# Reading the interface of a minibinder against serine acetyltransferase

The target was a serine acetyltransferase from Coriobacteriia, possibly just one domain of it, and the binder was a 71-residue miniprotein.

Target sequence: MNECFKLYKAAHACTKGPKFVRPLAGVFRHLSQFLFACHIGSQAEIGDGCLFQHNGVGCVISEKAVIGKNCEFYQHVTVGTLRGGVPIIEDDVSIGANAVLLGNIVIHKGAKIGAGAVVLCDVPESATAVGVPARIIMTSEM

Starting binder: HHDDDYEVDVVIFMKDGRLFIIVTVYEKDEDGNLRVVAVAIIEIYEGKINILIAYYDEDDDEFRFYFLFDN

The two are predicted to dock like this:
């Protein structure tokens, strides 16, 4: 477990505890911003086994995000709100550096998001999304 | 979300080459009296962060603990 994810887990646990531990959530989140330039919303639901490369430097993950198990995030990834919706990211997803995922979309199990992609639509299971705006490519198109 | 009369104190020190950050949460009553309701102990050493959170659960009259440690 890398250190930025450790700080997220501590912050998240504090949001689930009694009201008097909630101030500690902010401490852990701000410590991650100070040490790693990483913002992972304390209320985000993130499954075990997720890896934030380079301690999540430049990442911004919305408080409303729902992320499954064993996902991998490269640096400078944004998971954010558009029109009130926030992405749901299923298990085993890999998200390349500088990708931006916005709105009420689902990134299905095993999908891969190319570096720099701006993803505004659902990505099917095991598919790859690339480009701005992202388009879906299937691994068997060769 | 609303609340309330909590105060936070931070103490930072080195011991045996390790950096410790101790964050204490106090509850302040209407008369201004303070009591400790939670503490976080953060140890940073050689790029690793270890975390203990402890708080008093008045309903069960017990301390509760949450740990995130590396080997």
């Amino acid at each position: 477990m890398n250190e930025c994810f450790k700080l997220y887990k501590a912050a998240h646990a504090c949001t689930k505890g009694p009201k008097f531990v909630r101030p500690l959530a902010g401490v852990f989140r701000h410590l991650s911003q100070f040490l790693f330039a990483c913002h992972i919303g304390s209320q985000a639901e993130i499954g075990d086994g997720c890896l934030f490369q380079h301690n999540g430097v430049g990442c911004v993950i919305s408080e409303k995000a729902v992320i499954g198990k064993n996902c991998e995030f490269y640096q400078h990834v944004t998971v954010g709100t558009l029109r009130g919706g926030v992405p749901i990211i299923e298990d085993d997803v890999s998200i390349g550096a500088n990708a931006v995922l916005l709105g009420n979309i689902v990134i299905h199990k095993g999908a891969k998001i190319g570096a720099g992609a701006v993803v505004l639509c659902d990505v099917p299971e095991s598919a790859t999304a690339v480009g701005v705006p992202a388009r879906i490519i299937m691994t068997s198109e060769m | 979300h609303h609340d309330d009369d909590y105060e936070v104190d931070v103490v930072i020190f080195m011991k045996d080459g390790r950096l410790f950050i101790i964050v204490t949460v106090y509850e302040k009553d209407e008369d201004g009296n303070l009591r400790v309701v939670a503490v976080a102990i953060i140890e940073i050493y050689e790029g690793k962060i270890n975390i203990l959170i402890a708080y008093y659960d008045e309903d069960d009259d017990e301390f509760r603990f949450y740990f995130l440690f590396d080997n």

Nobody measured binding here: every structure and outcome came from computational prediction.

The binder started with its β-strands against a mostly helical, hydrophobic surface. In the middle, binder V23, V25, A40, I42, I51 and I53 covered target L24, V27, F28 and L31. At one end, binder Y6, V37 and Y55 gathered around target F20. At the other, binder I49 made backbone hydrogen bonds to target E3 and K6, which also formed salt bridges with binder K48 and D70, respectively. Binder Y66 and L68 lay along the target helix from K6 to A13.

All mutations below were in the binder. Each step was compared with the baseline, meaning the best design up to that point.

## 1. A40K, K48S, Y55W

With A40K, K48S and Y55W, the design ranked far worse. No reliable pose emerged, so the explanation is an inference. Binder A40 had sat against target L24, a greasy spot poorly suited to a long, charged lysine. Serine also could not replace binder K48's salt bridge to target E3, while tryptophan added bulk beside target P18, F20 and V21.

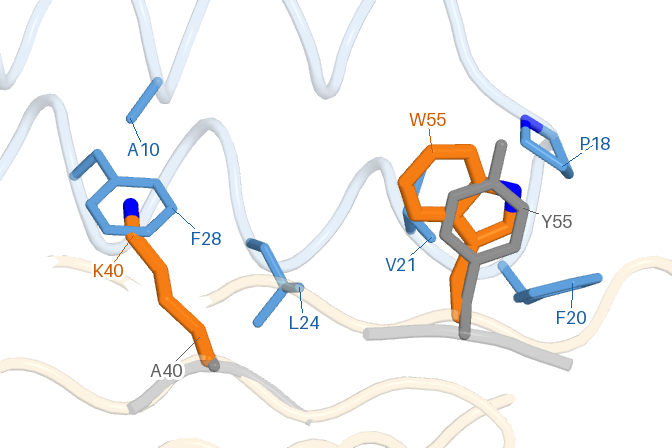
A40K and Y55W overlaid on the earlier pose near target F20, L24 and F28, with old side chains gray, new ones orange and target residues blue. Throughout, dashed lines are the polar contacts of just the one model drawn; a bond that most other predictions lack is treated as absent in the text.

## 2. V25M, V37I, Y66E

The combination of V25M, V37I and Y66E underperformed in silico. On strands 2 and 3, methionine kept target L24 and reached F20, while isoleucine stayed on F20. Glutamate, however, hardly reached target A13, where the tyrosine had rested. Binder V23, A40 and L68 also lost contacts, suggesting a looser fit overall.

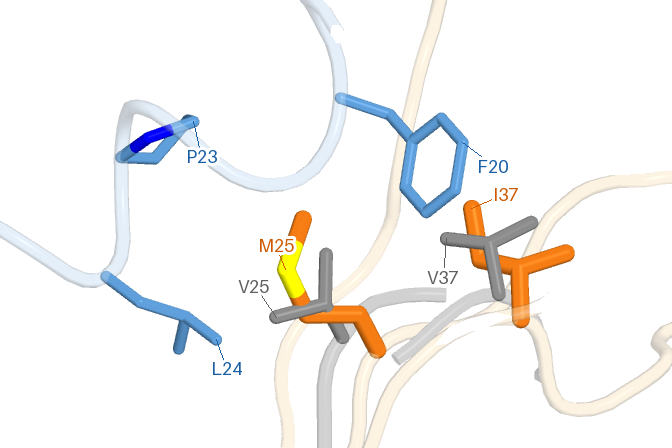
V25M and V37I beside target F20, P23 and L24.

## 3. V37I, A38V, L68I

V37I, A38V and L68I together were predicted to impair binding. Both isoleucines kept their predecessors' partners, and valine turned a glancing contact into packing against target F20, V21 and L24. Yet binder V23 lost target V27, and binder A40 lost target L24. Extra bulk on strand 3 may have propped the sheet away from the helix.

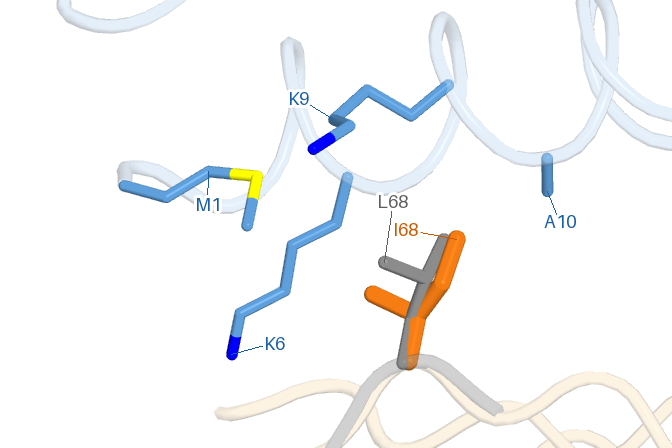
L68I with target K6, K9 and A10.

## 4. A40S, I49F

A40S with I49F left the ranking about level. Serine, still small, stayed against target L24. On strand 4, phenylalanine preserved the backbone hydrogen bonds and the packing on target E3, L7 and F36, and added L35. Binder I42 meanwhile lost target L31, possibly offsetting that gain. The starting design remained the baseline.

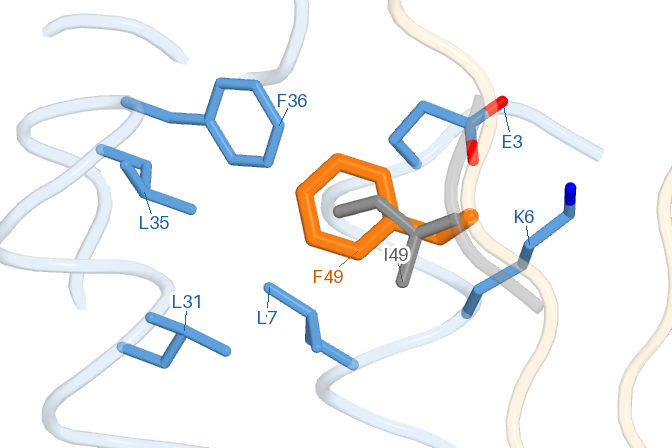
I49F among target E3, K6, L7, L35 and F36.

## 5. V10I, V37R

The modelled interaction got stronger with V10I and V37R, and this design became the baseline. Position 10, on strand 1, had no stable target contact before or after. Arginine lay against target F20 as valine had, and its long chain and flat guanidinium group can suit an exposed aromatic ring. Elsewhere, binder Y66 gained a hydrogen bond to the backbone of target K9, and binder K48 lost its salt bridge. Neither mutation was tested alone, so the credit could not be divided.

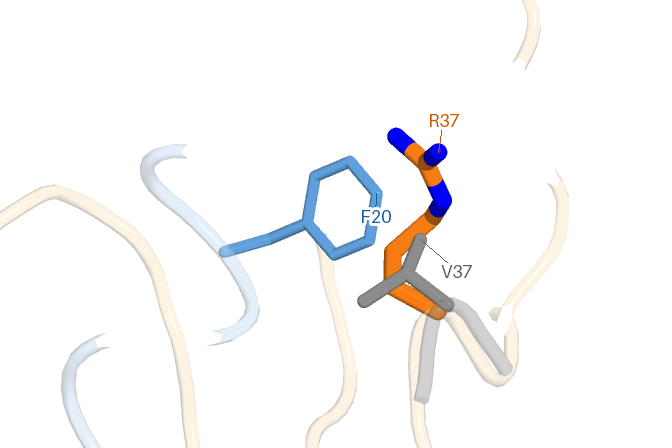
V37R next to target F20.

## 6. G47V, Y55L, L68P

G47V, Y55L and L68P were expected to hurt badly, and the complex could not be placed with confidence. Valine restricted a loop glycine near target E3. Leucine removed the ring that had covered target P18, F20 and V21. Proline, which lacks a backbone NH and fits strands poorly, replaced the leucine lying on target K6, K9 and A10. Any of these could have contributed.

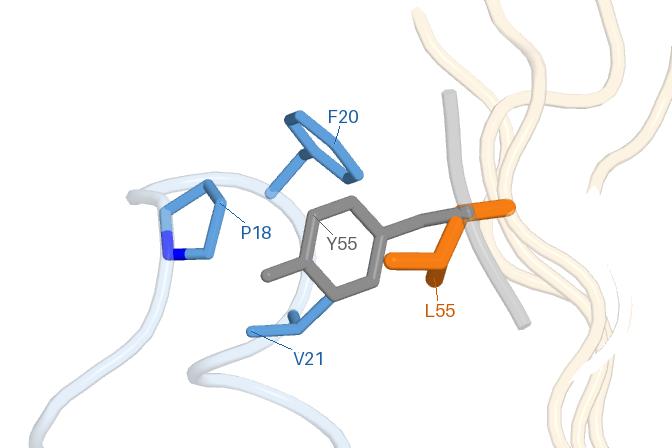
Y55L near target P18, F20 and V21.

## 7. R37Y, I53L

The variant carrying R37Y and I53L ranked worse. Tyrosine still met target F20, but leucine gave up F28 and only skimmed C14, V21 and L24. Despite new contacts elsewhere, binder A40 lost target L24 and binder Y55 lost target F20. Isoleucine's branching close to the backbone may have been what let position 53 reach the central phenylalanine.

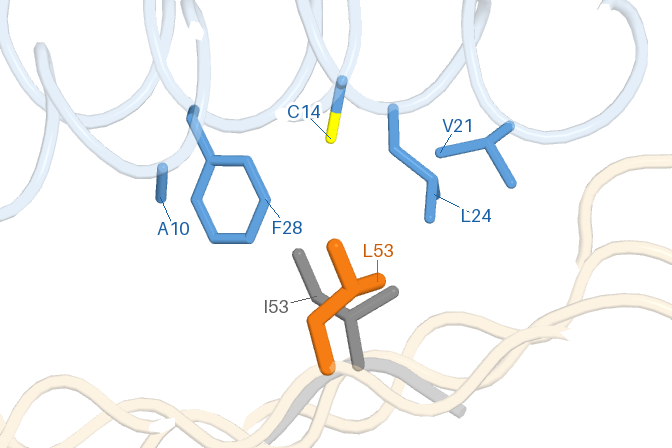
I53L amid target C14, V21, L24 and F28.

## 8. E30D, Y66F

E30D and Y66F made no appreciable difference in silico. Binder position 30 sat in a loop with no lasting hold on the target. On strand 5, removing the tyrosine hydroxyl cost the hydrogen bond to target K9, but the ring kept A13 and added A10. That looked like an even trade, and neither mutation was carried forward.

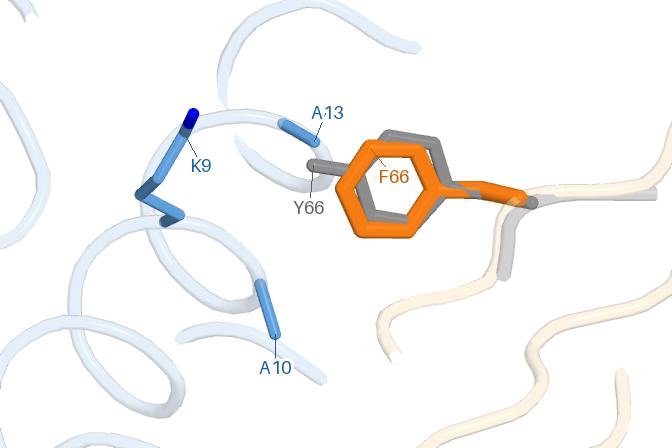
Y66F alongside target K9, A10 and A13.

## 9. R37D, A38S, L68E

After R37D, A38S and L68E, the modelled interaction got weaker. Aspartate remained against target F20, and serine hydrogen-bonded to that residue's backbone. Binder Y6, though, slid from target K19 and F20 to P23. Glutamate lost leucine's hold on target K6, K9 and A10 and formed no steady salt bridge, suggesting that these lysines served position 68 better as nonpolar surface than as charges.

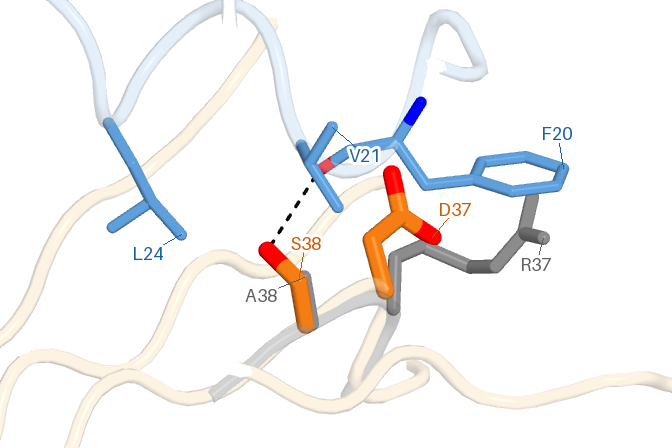
A38S and R37D around target F20, V21 and L24.

## 10. G47K, N50E, I53L

A large drop in predicted binding followed G47K, N50E and I53L. Lysine merely brushed target E3, as glycine had, and glutamate lost asparagine's faint contact with target K6, so neither new charge found a firm partner. Leucine again let go of target F28. Binder I51 also lost target A10 and binder Y55 lost target V21, consistent with strand 4 seating less well.

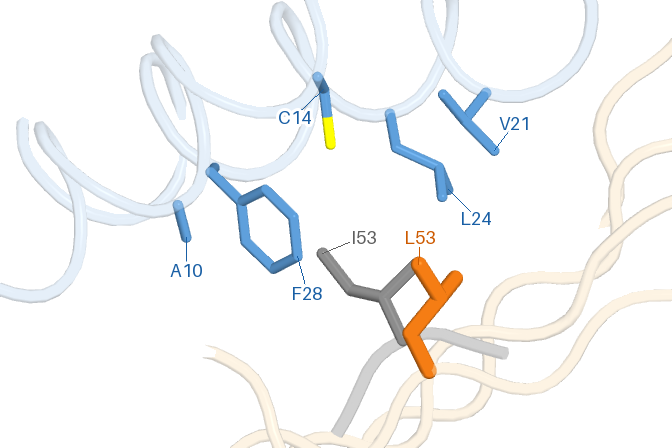
I53L with target V21, L24 and F28.

## 11. R37K, Y55W, Y66F

R37K, Y55W and Y66F ranked about even with the baseline. Lysine stayed on target F20, and tryptophan covered P18, F20 and V21 just as tyrosine had. Phenylalanine traded the hydrogen bond for packing across target K9, A10 and A13, while binder L68 lost A10. Each replacement kept its predecessor's general character, which probably explained the tie.

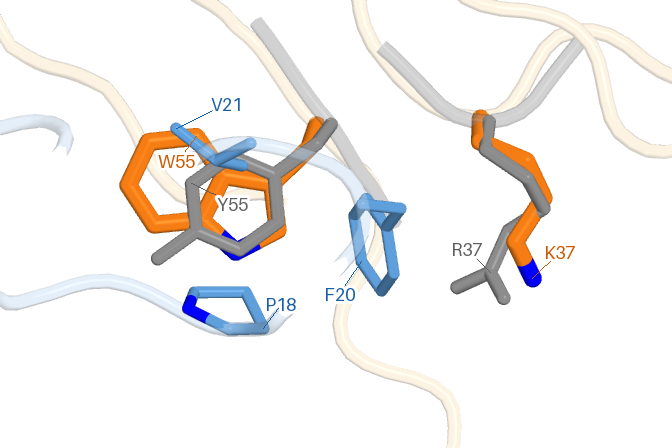
Y55W and R37K by target P18, F20 and V21.

## 12. V23E, I49F, D70S

The design with V23E, I49F and D70S underperformed in silico. Glutamate kept target V27 but lost L24, and put a charge beside a hydrophobic patch. Phenylalanine reached target L35 again, this time without the backbone hydrogen bond to K6. Serine removed both a likely repulsion from target E3 and the salt bridge to K6. With binder L68 also leaving that lysine, a weaker grip on the helix's start was a plausible cause.

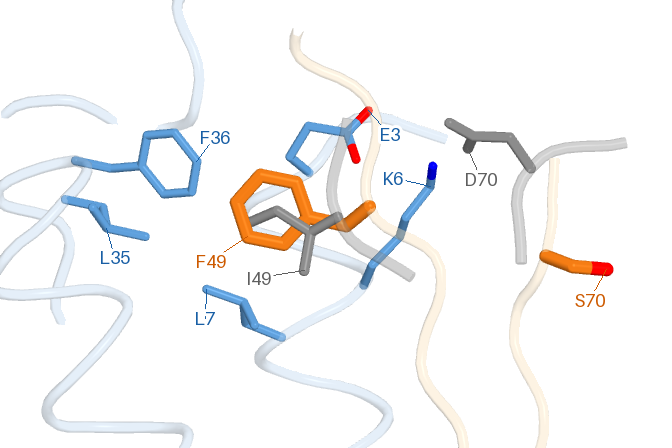
I49F and D70S near target E3, K6, L7, L35 and F36.

## 13. Y6W, I49K, L68E

Y6W, I49K and L68E were predicted to impair binding severely, leaving no trustworthy pose. Tryptophan enlarged the strand 1 ring that had touched target K19 and F20. The other two put charges where aliphatic side chains had packed, binder I49 against target L7 and F36, and binder L68 against target K6, K9 and A10. Losing both nonpolar contacts may have undone that end of the interface.

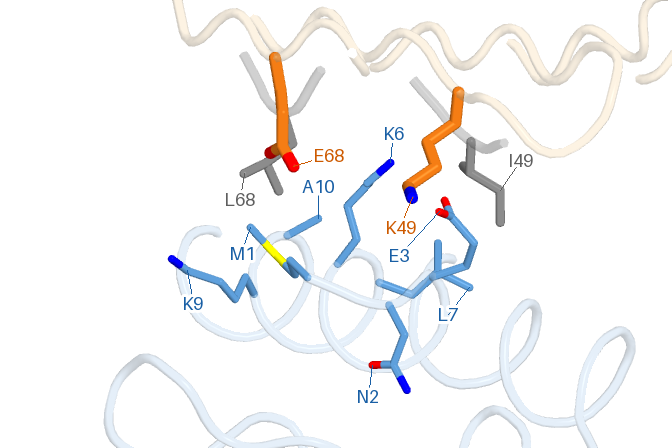
I49K and L68E superimposed on the earlier pose near target E3, K6, L7, K9 and A10.

## 14. E30D, Y55W

E30D plus Y55W was expected neither to help nor to hurt. The loop residue stayed clear of the interface, and tryptophan again kept target P18, F20 and V21. Position 55 apparently had room for a larger ring, which made Y55W an unlikely sole cause of the loss in step 1.

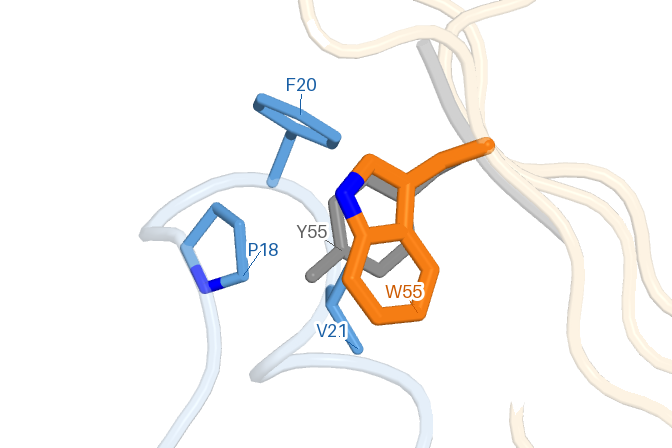
Y55W against target P18, F20 and V21.

## 15. A40D, I42P

With A40D and I42P, the modelled interaction got much weaker. Aspartate pressed against target L24 and F28, where a carboxylate would probably shed water without compensation. Proline, also on strand 3, lost target L31 and scarcely met F28. Despite some new contacts, the damage spread: binder I49 lost its hydrogen bond to target K6, and binder Y55 lost target P18 and V21.

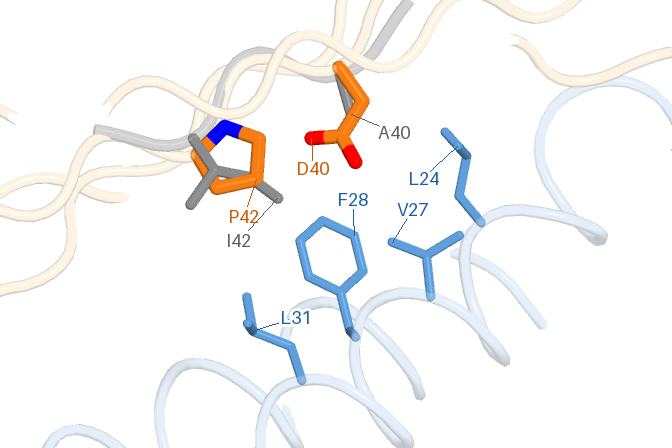
A40D and I42P facing target L24, F28 and L31.

## 16. I42L, I53K, Y55F

I42L, I53K and Y55F ranked far worse, and the binder shifted on the target. Leucine kept target F28 but lost L31, while neither the lysine nor the phenylalanine held a stable contact. Binder Y56 took over target F20 and V21. A charge facing target F28 was a likely trigger, although the missing hydroxyl at position 55 could not be ruled out.

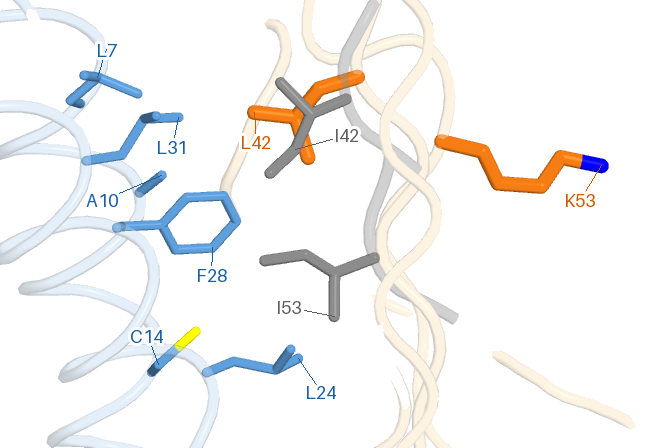
I42L and I53K near target L24, F28 and L31.

## 17. I21T, I51V

The pair I21T and I51V was expected to hurt. Threonine, smaller and more polar, lost the contact binder I21 had made from strand 2 to target L31. Valine kept target F28 but no longer reached A10. Each mutation shortened an isoleucine and lost a partner, suggesting that reach mattered here.

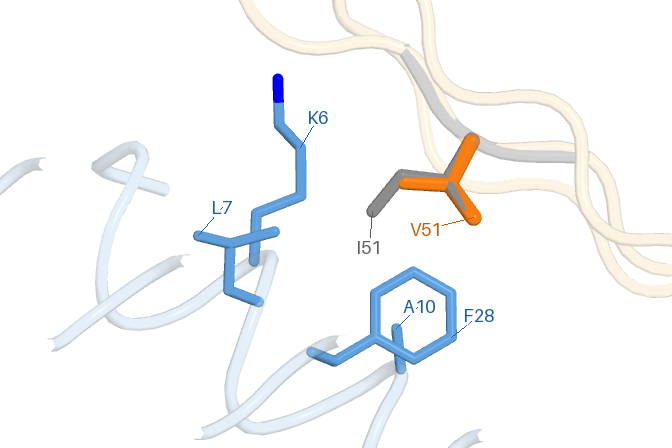
I51V between target A10 and F28.

## 18. K48Q, Y66I, L68V

K48Q, Y66I and L68V together underperformed in silico. Glutamine only grazed target E3, like the lysine before it. Isoleucine packed against target A13 and V21 but lost the hydrogen bond to K9. Valine seemed too short for target K6, K9 and A10, and binder D70 lost its salt bridge. New packing by binder A40 and I53 apparently did not make up for this.

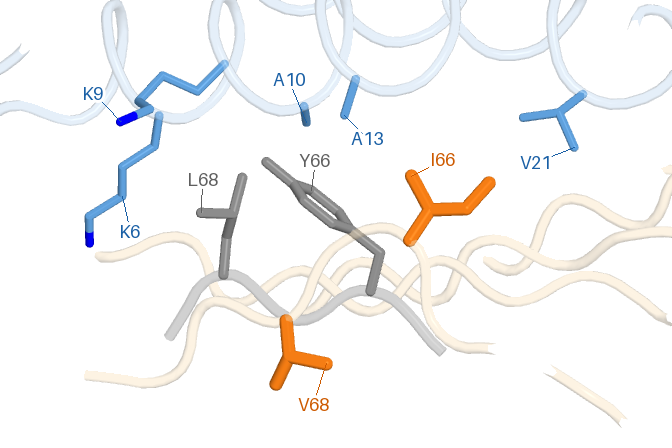
Y66I and L68V with target K6, K9, A10, A13 and V21.

## 19. V23A, E27Q, Y66F

V23A, E27Q and Y66F were predicted to improve binding, and all three were kept. Alanine held target V27 while releasing L24, and binder A40 gained target F28, perhaps because the sheet could settle closer. Glutamine removed a negative charge from strand 2 at a position without steady target contact. Phenylalanine exchanged the hydrogen bond to target K9 for packing on A10, keeping A13. Since Y66F had appeared in two ties, the gain may have depended on the other mutations.

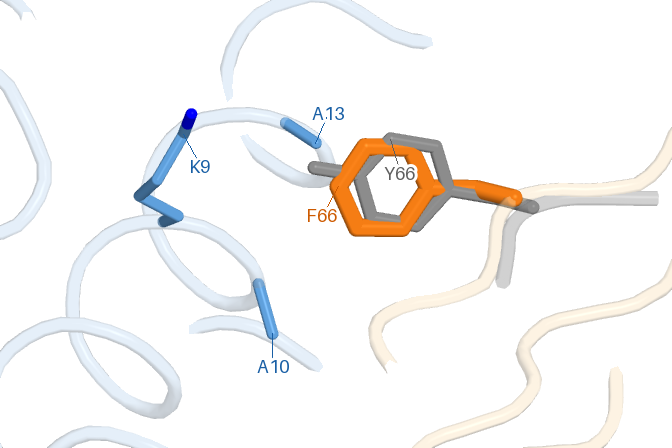
Y66F beside target K9, A10 and A13.

## What this target wants from a binder

The best design came from step 19 and carried V10I, V23A, E27Q, V37R and Y66F. It ranked far better than the start, with a confidently predicted interface.

Final binder: HHDDDYEVDIVIFMKDGRLFIIATVYQKDEDGNLRVRAVAIIEIYEGKINILIAYYDEDDDEFRFFFLFDN

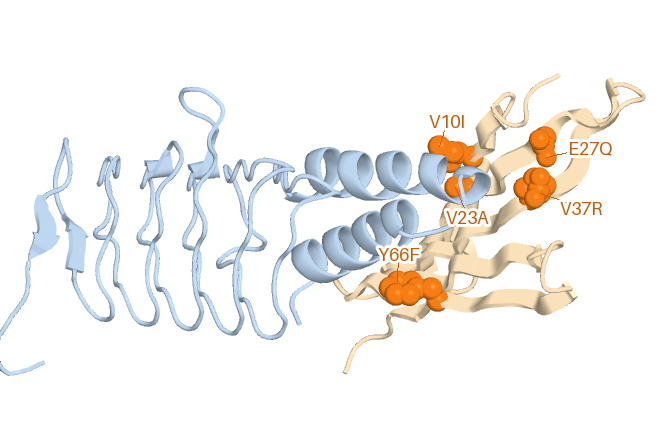
The whole final complex, with the target pale blue, the binder pale orange and side chains that differ from the start as orange spheres.

The predictions favored a close-fitting hydrophobic sheet. Binder I21, I42, I51 and I53 covered target F28 and L31, with V25 on target L24 and small residues at 23 and 40 beside them. Around target F20, they favored tyrosine at binder position 6, tyrosine or tryptophan at 55, and arginine or lysine at 37.

Along the target's first helix, the models preferred a large hydrophobic residue at binder position 49 with its backbone hydrogen bonds intact, an aromatic ring at 66 and leucine at 68. Binder D70 supplied a peripheral salt bridge to target K6.

Because mutations came in groups, the warnings remain inferences. The predictions disfavored charges at binder positions 23, 40, 49, 53, 66 and 68, prolines in the contacting strands, and shortening or reshaping the central isoleucines.